# Editing a minibinder against a Bacteriovorax nuclease-domain protein

The target is the Phage-Barnase-EndoU-ColicinE5/D-RelE like nuclease 3 domain-containing protein from an unclassified Bacteriovorax.

Target sequence: MKPTSLSEIKISPANIGIALITKLEIDLVHVNYGLDCNTKKYKGKARSNFSEVEIANIFSSLEGLFLNPTGKKDEYLYFAYKIKYLKKFHLLAFCIHKNSINTAGIITLYKIKN

Starting binder: DEEFIANAMDWIKTFNTEQLANALNKLTETMEYNVEKWKKTKNPKKKKMYKRVAKVFRKIIIKTLKLFLKQNPEYKDEIKQAMKDIEELYKQVQ

Computed backbone of the complex, before any changes:
């Protein structure tokens, strides 16, 4: 069964990106199932089982790092970083909208093969 | 830190006036938060981080205020006062 799609989570203020991030927007289905870019469908089998709290904790571990963006498009600034969580490397991608620079939209989080 | 400031300003330069005003409010809140945390924290590693962040965001705020002034010259006196307020805020972590 697919989890709830989009949610907003308040976090302890964190110095990440270009401002103090106080809120995350997370689509758990997108994170845990992934979207197939070619078919525009979610895969039928979850690739991970992250909780919203777990994602928030992983994101907050970036506090104090002055992160370079990986790109910008339209109204968004994009970030993607390889981070270590539970001794495994993960790719965390998020974006920030010009109108809401205290909110990070979590694009994806998945474990990278070691 | 200089690369981060440059990347931030490259993005902020694309903001319209309403976006700049909102960004200035949020950037100022960020600096205020870090100054207050610097005053209160006993952890030396975190204290260094809070001062470093305050220093970086002071620079971003001043540059953004100059950009806002260029777009809105009628706000000259308000912007000059805001710059003075930011410098006074930064003195608190000296």
């Amino acid at each position: 069964m697919k989890p709830t799609s989009l949610s907003e989570i308040k976090i302890s203020p964190a110095n990440i990106g270009i401002a103090l991030i106080t809120k995350l927007e997370i689509d758990l289905v997108h994170v845990n199932y992934g979207l197939d870019c070619n078919t525009k469908k979610y895969k039928g089998k979850a690739r991970s089982n992250f909780s919203e709290v777990e994602i928030a904790n992983i994101f907050s571990s970036l506090e104090g790092l002055f992160l370079n963006p990986t790109g910008k498009k339209d109204e968004y600034l994009y970030f993607a970083y390889k981070i270590k969580y539970l001794k495994k490397f993960h790719l965390l991608a998020f974006c920030i909208h010009k109108n809401s620079i205290n909110t990070a939209g979590i694009i994806t989080l998945y474990k990278i093969k070691n | 830190d200089e690369e981060f400031i440059a990347n931030a300003m490259d993005w902020i330069k694309t903001f319209n006036t309403e976006q700049l005003a909102n960004a200035l409010n949020k950037l100022t809140e960020t600096m205020e938060y870090n100054v207050e945390k610097w005053k209160k924290t006993k952890n030396p590693k975190k204290k260094k981080m809070y001062k470093r962040v305050a220093k970086v965001f002071r620079k971003i705020i001043i540059k953004t205020l100059k950009l806002f002034l260029k777009q809105n010259p009628e706000y000259k006196d308000e912007i000059k006062q805001a710059m003075k307020d930011i410098e006074e805020l930064y003195k608190q972590v000296q």

All structures and binding effects described here are computed, not measured.

## Design 1: A23G+V53I

Binder Ala23, in helix 2, only grazes target Ile101, while binder Val53, in helix 3, rests against target Asn15 and Phe66. Together the edits give a predicted gain, and this design becomes the running best.

Gly23 and Ile53 keep the same partners, though binder Met49 leaves target Glu63 and Gly64. The larger isoleucine may fill the space beside target Phe66 better, but neither edit is tested alone.

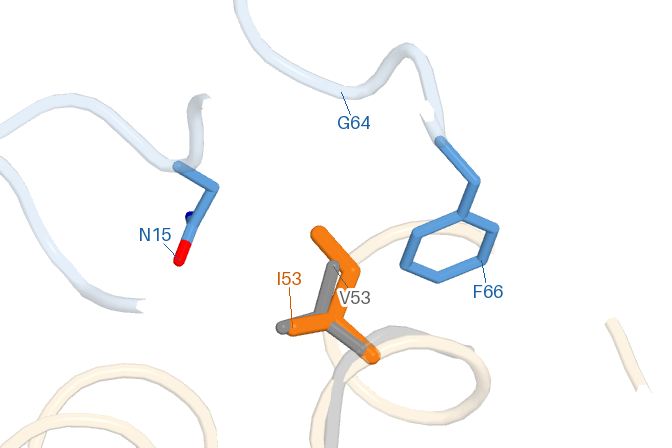
V53I beside target Asn15, Gly64 and Phe66, with the old side chain gray, the new one orange and target residues blue. The close-ups each come from a single predicted structure, whose polar contacts are dashed; a bond that most other predictions lack is treated as absent in the text.

## Design 2: T30V

In helix 2, binder Thr30 touches target Ala19 and Leu20 and hydrogen-bonds to the latter's backbone. The edit is predicted to be neutral and is not kept.

Valine, similar in shape, preserves the packing but has no hydroxyl for the bond. New hydrogen bonds elsewhere, to target Asn102 and the Pro13 backbone, may offset this and other lost contacts.

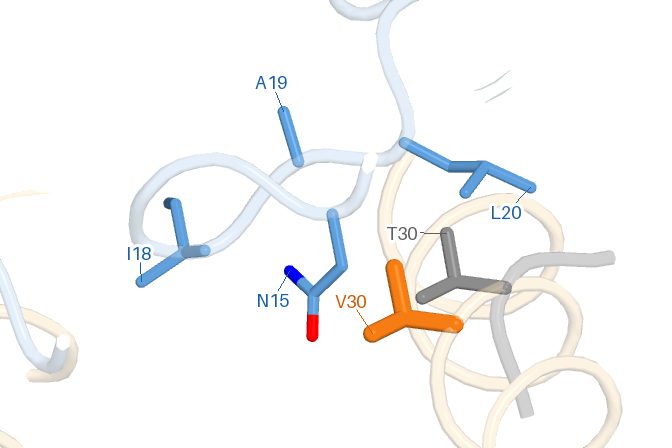
T30V with target Asn15, Ile18, Ala19 and Leu20.

## Design 3: E36S

Binder Glu36, in helix 2, has no lasting contact with the target. Predicted affinity is essentially unchanged, so the running best stays.

Serine makes no steady contact either, which probably explains why removing the charge matters so little.

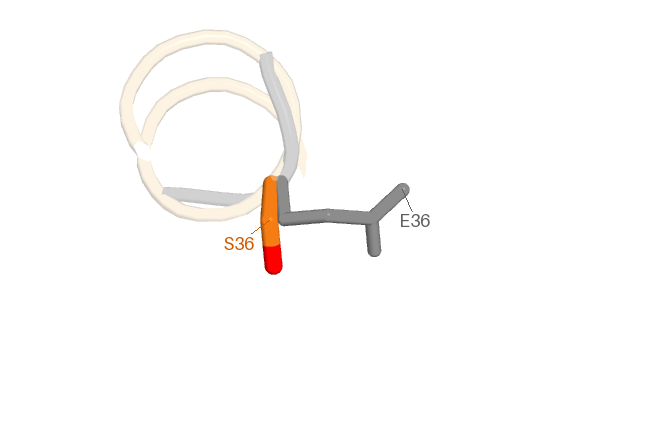
E36S, with no target residue near enough to draw.

## Design 4: Y33R

Binder Tyr33, in helix 2, lies against target Pro13 and Leu20. With arginine the modelled interaction gets weaker, and the edit is dropped.

Arg33 reaches the same residues, but a flexible, charged side chain probably suits this nonpolar patch less well than a ring. Hydrogen bonds to target Asn68 and Lys72 also disappear elsewhere.

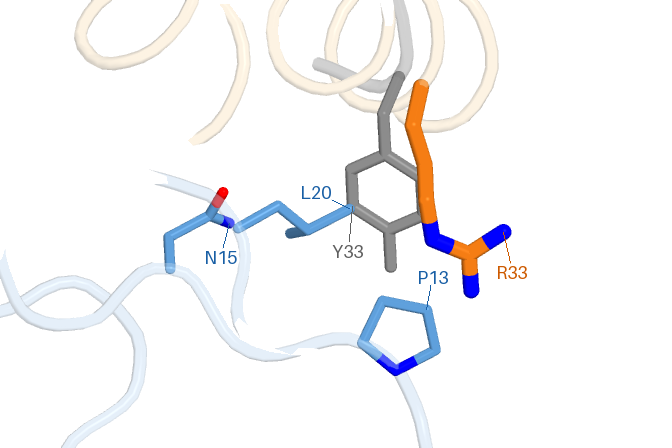
Y33R near target Pro13, Asn15 and Leu20.

## Design 5: F15Y+R52K

Binder Phe15, in the loop after helix 1, contacts target Lys98 and Ile101, and binder Arg52, in helix 3, leans on target Phe66. The result is a large predicted loss, and neither edit is kept.

Tyr15 retains only target Lys98, Lys52 still meets target Phe66, and binder Gln19 loses its hydrogen bond to target Glu75. The added hydroxyl may fit poorly, or lysine may cover the ring less well than arginine's flat end. The effects cannot be separated.

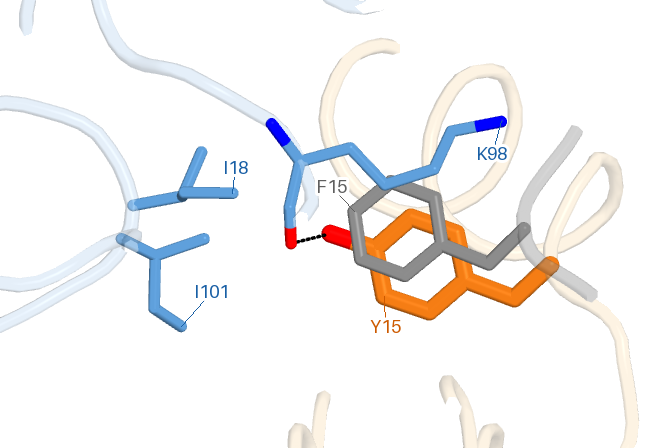
F15Y alongside target Ile18, Lys98 and Ile101.

## Design 6: F4P+F15L

Binder Phe4, in helix 1, sits against target Gly17, Ile18 and Phe66, while the binder's loop residue Phe15 touches target Lys98 and Ile101. Predicted affinity is far lower, and the pair is discarded.

No reliable bound arrangement emerges, so new contacts cannot be assigned. Proline may disturb the helix and leucine may underfill the loop site, but either edit could be responsible.

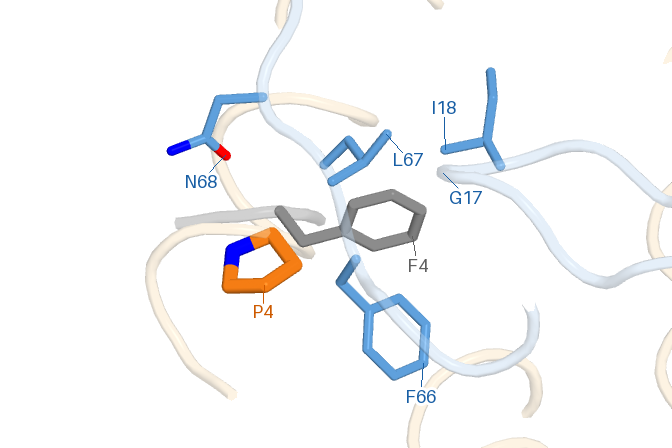
F4P with target Gly17, Ile18, Phe66, Leu67 and Asn68.

## Design 7: F4L

This time binder Phe4, whose ring meets target Gly17, Ile18 and Phe66, changes alone. The edit is predicted to be beneficial and joins the running best.

Leu4 keeps those partners and adds target Asn68. Binder Ala8 now reaches target Ile18, while binder Asp1 and Glu3 lose their contacts. Leucine is nonpolar, smaller than phenylalanine and, unlike proline, a good helix former, so it may let helix 1 settle more snugly.

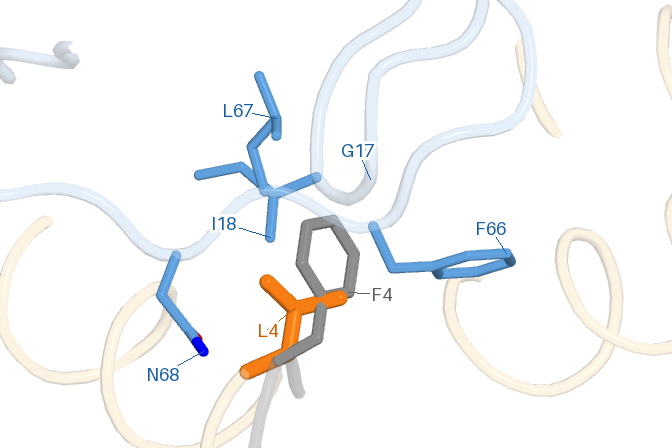
F4L among target Gly17, Ile18, Phe66, Leu67 and Asn68.

## Design 8: I53R

Binder Ile53, in helix 3, presses against target Asn15 and Phe66. The predicted effect is strongly negative, so isoleucine stays.

Arg53 keeps both contacts and adds a salt bridge to target Glu63 and a hydrogen bond to the backbone of target Gly64. These may not repay the cost of stripping water from a bulky, charged group at a site that accommodates valine and isoleucine.

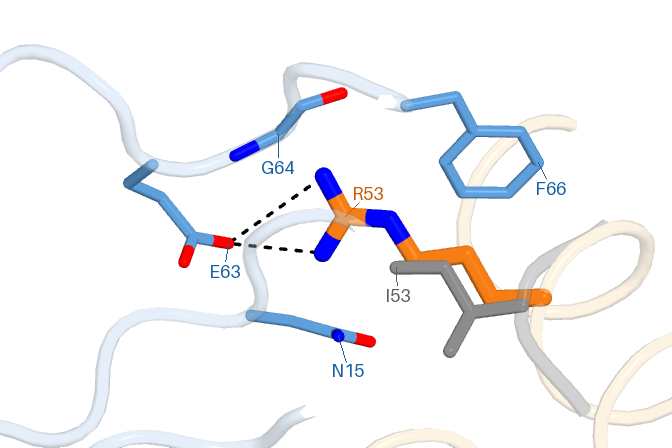
I53R with target Asn15, Glu63, Gly64 and Phe66.

## Design 9: F15W+R52Y

In the running best, the binder's loop residue Phe15 touches target Lys98, and its helix 3 residue Arg52 touches target Phe66. The modelled interaction gets much weaker, and both edits are set aside.

Trp15 spreads across target Ile18, Lys98 and Ile101, and Tyr52 stays on target Phe66. However, binder Leu4 loses target Gly17, Ile18 and Asn68. The added bulk may displace helix 1, though neither edit can be singled out.

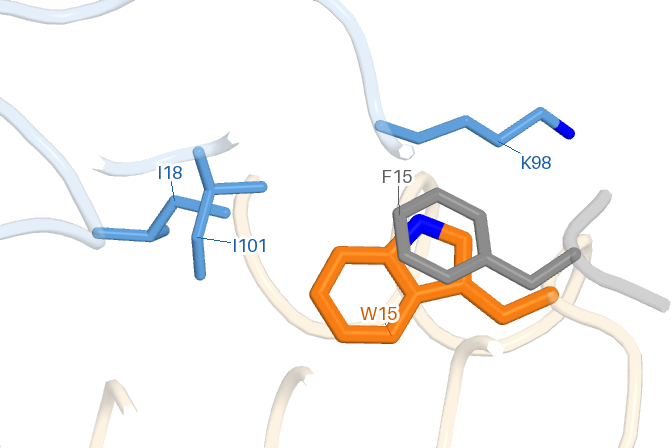
F15W near target Ile18, Lys98 and Ile101.

## Design 10: F57T

From helix 3, binder Phe57 covers target Gly17, Ile18 and Ala19. Threonine brings a predicted loss and is not carried forward.

Thr57 makes no lasting contact with the target. It is probably too short to reach the nonpolar stretch of loop that the ring covers.

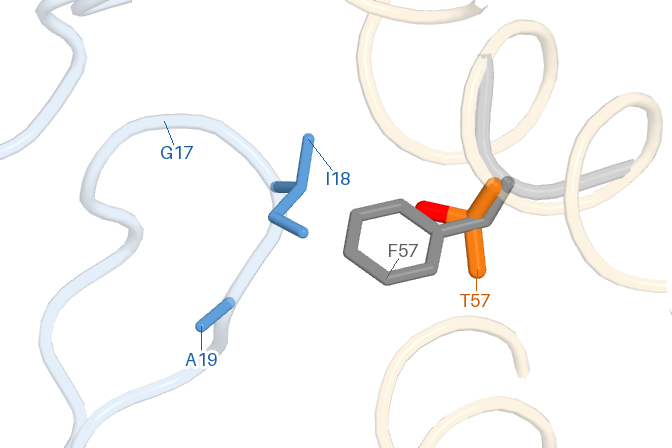
F57T with target Gly17, Ile18 and Ala19.

## Design 11: N34D

Binder Asn34, in helix 2, hydrogen-bonds to target Asn15. The edit is predicted to be highly deleterious, leaving the running best unchanged.

Asp34 still bonds to the same partner, and binder Tyr50 gains a hydrogen bond to target Glu63, so the contacts do not explain the result. Partial burial of a negative charge is one possible cause.

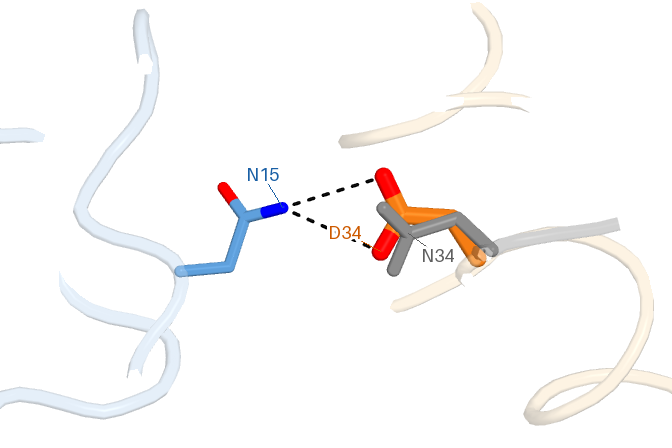
N34D beside target Asn15.

## Design 12: A8V

The methyl group of binder Ala8, in helix 1, meets target Ile18. Predicted affinity is much lower with valine, so alanine remains.

Val8 touches the same residue, but binder Asn7 loses its hydrogen bond to target Asn68. Valine's branched side chain may crowd a tight spot, and it is also less suited to a helix.

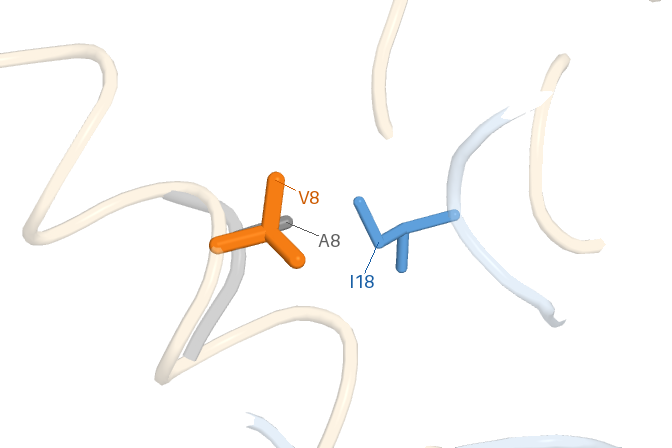
A8V next to target Ile18.

## Design 13: Y50R

Binder Tyr50, in helix 3, only brushes target Asn15 and Glu63. A large predicted loss follows, and the edit is dropped.

Arg50 forms a salt bridge with target Glu63, while binder Leu4 loses target Ile18 and Asn68. As in design 8, the new charge pair comes with lost packing elsewhere, suggesting that it shifts the binder unfavorably.

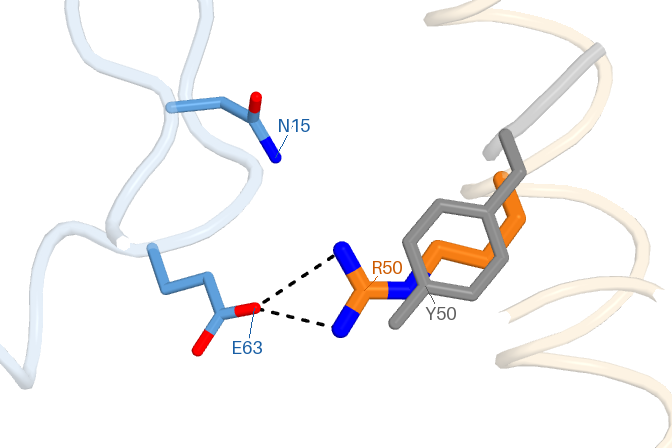
Y50R with target Asn15 and Glu63.

## Design 14: L27R

Binder Leu27, in helix 2, rests on target Ile101. The predicted effect is positive, making this design the running best.

Arg27 keeps that contact, and binder Ile60 now reaches target Ile18. Arginine's hydrocarbon stem may do leucine's job while its charged tip stays in water. No new salt bridge appears, so the benefit may come from a small adjustment in packing.

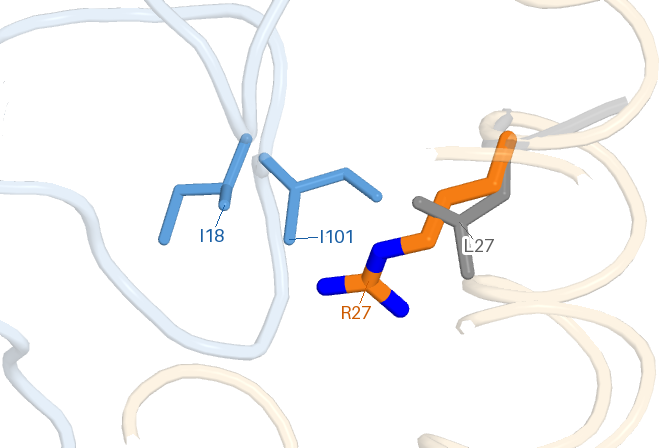
L27R near target Ile18 and Ile101.

## Design 15: Y33Q

The ring of binder Tyr33, in helix 2, still lies on target Pro13 and Leu20. Predicted affinity is lower with glutamine, and tyrosine is retained.

Gln33 has no steady target contact, and binder Asn34 loses its bond to target Asn15, although other hydrogen bonds form elsewhere. Together with design 4, this suggests that the patch prefers a broad ring to a flexible polar chain.

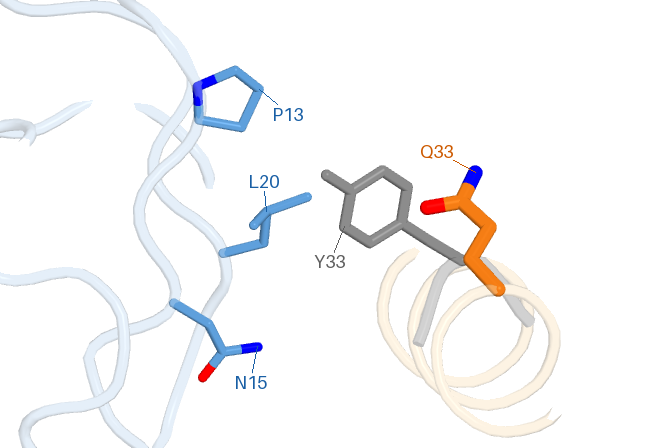
Y33Q with target Pro13, Asn15 and Leu20.

## Design 16: W11E

Binder Trp11, in helix 1, nestles among target Lys72, Tyr76, Leu77, Ile96 and His97 on the strands, and target Lys98 and Ile101 in a loop. The edit is predicted to be severely deleterious and is not kept.

The binder can no longer be placed on the target with confidence. Despite the nearby lysines, glutamate probably cannot replace tryptophan's large nonpolar surface.

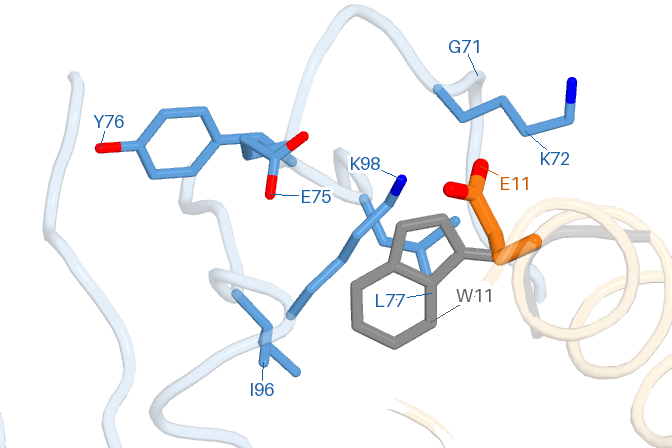
W11E laid onto the earlier design's pose, with target residues including Lys72, Tyr76, Leu77, Ile96 and Lys98.

## The overall best design

Design 14 is the best overall. It carries F4L+A23G+L27R+V53I, has a confidently modelled interface and shows a large predicted gain over the start.

Final binder: DEELIANAMDWIKTFNTEQLANGLNKRTETMEYNVEKWKKTKNPKKKKMYKRIAKVFRKIIIKTLKLFLKQNPEYKDEIKQAMKDIEELYKQVQ

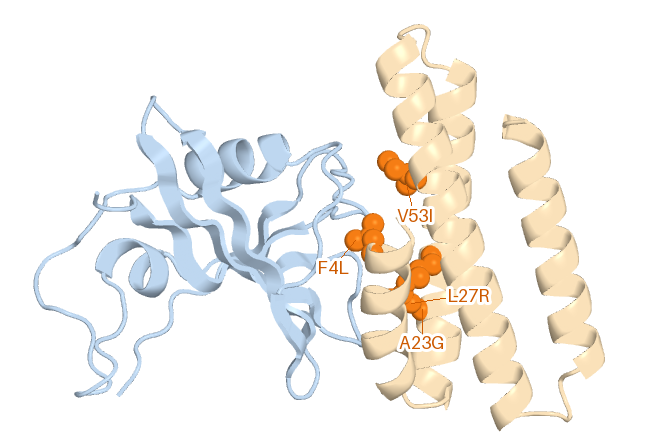
The final complex, with the target pale blue, the binder pale orange and side chains that differ from the start as orange spheres.

## What this target wants from a binder

The predictions favor well-fitted nonpolar packing. In binder helix 1, that means tryptophan at 11 against the target's strands, leucine at 4 beside target Ile18 and Phe66, and a small alanine at 8. In helix 3, they favor phenylalanine at 57 over target Ile18 and Ala19, and an aliphatic side chain such as isoleucine at 53 against target Phe66.

In binder helix 2, the predictions prefer an aromatic ring at 33 on target Pro13 and Leu20, a neutral amide at 34 for target Asn15, and arginine over leucine at 27 beside target Ile101. Binder Phe15 and Arg52 are sensible to keep, although the evidence comes only from paired edits.

The predictions argue against replacing the rings at binder positions 11, 33 and 57 with polar side chains, enlarging position 8 or placing a negative charge at 34. They also disfavor arginine at 50 or 53, where predicted affinity falls sharply despite a salt bridge to target Glu63.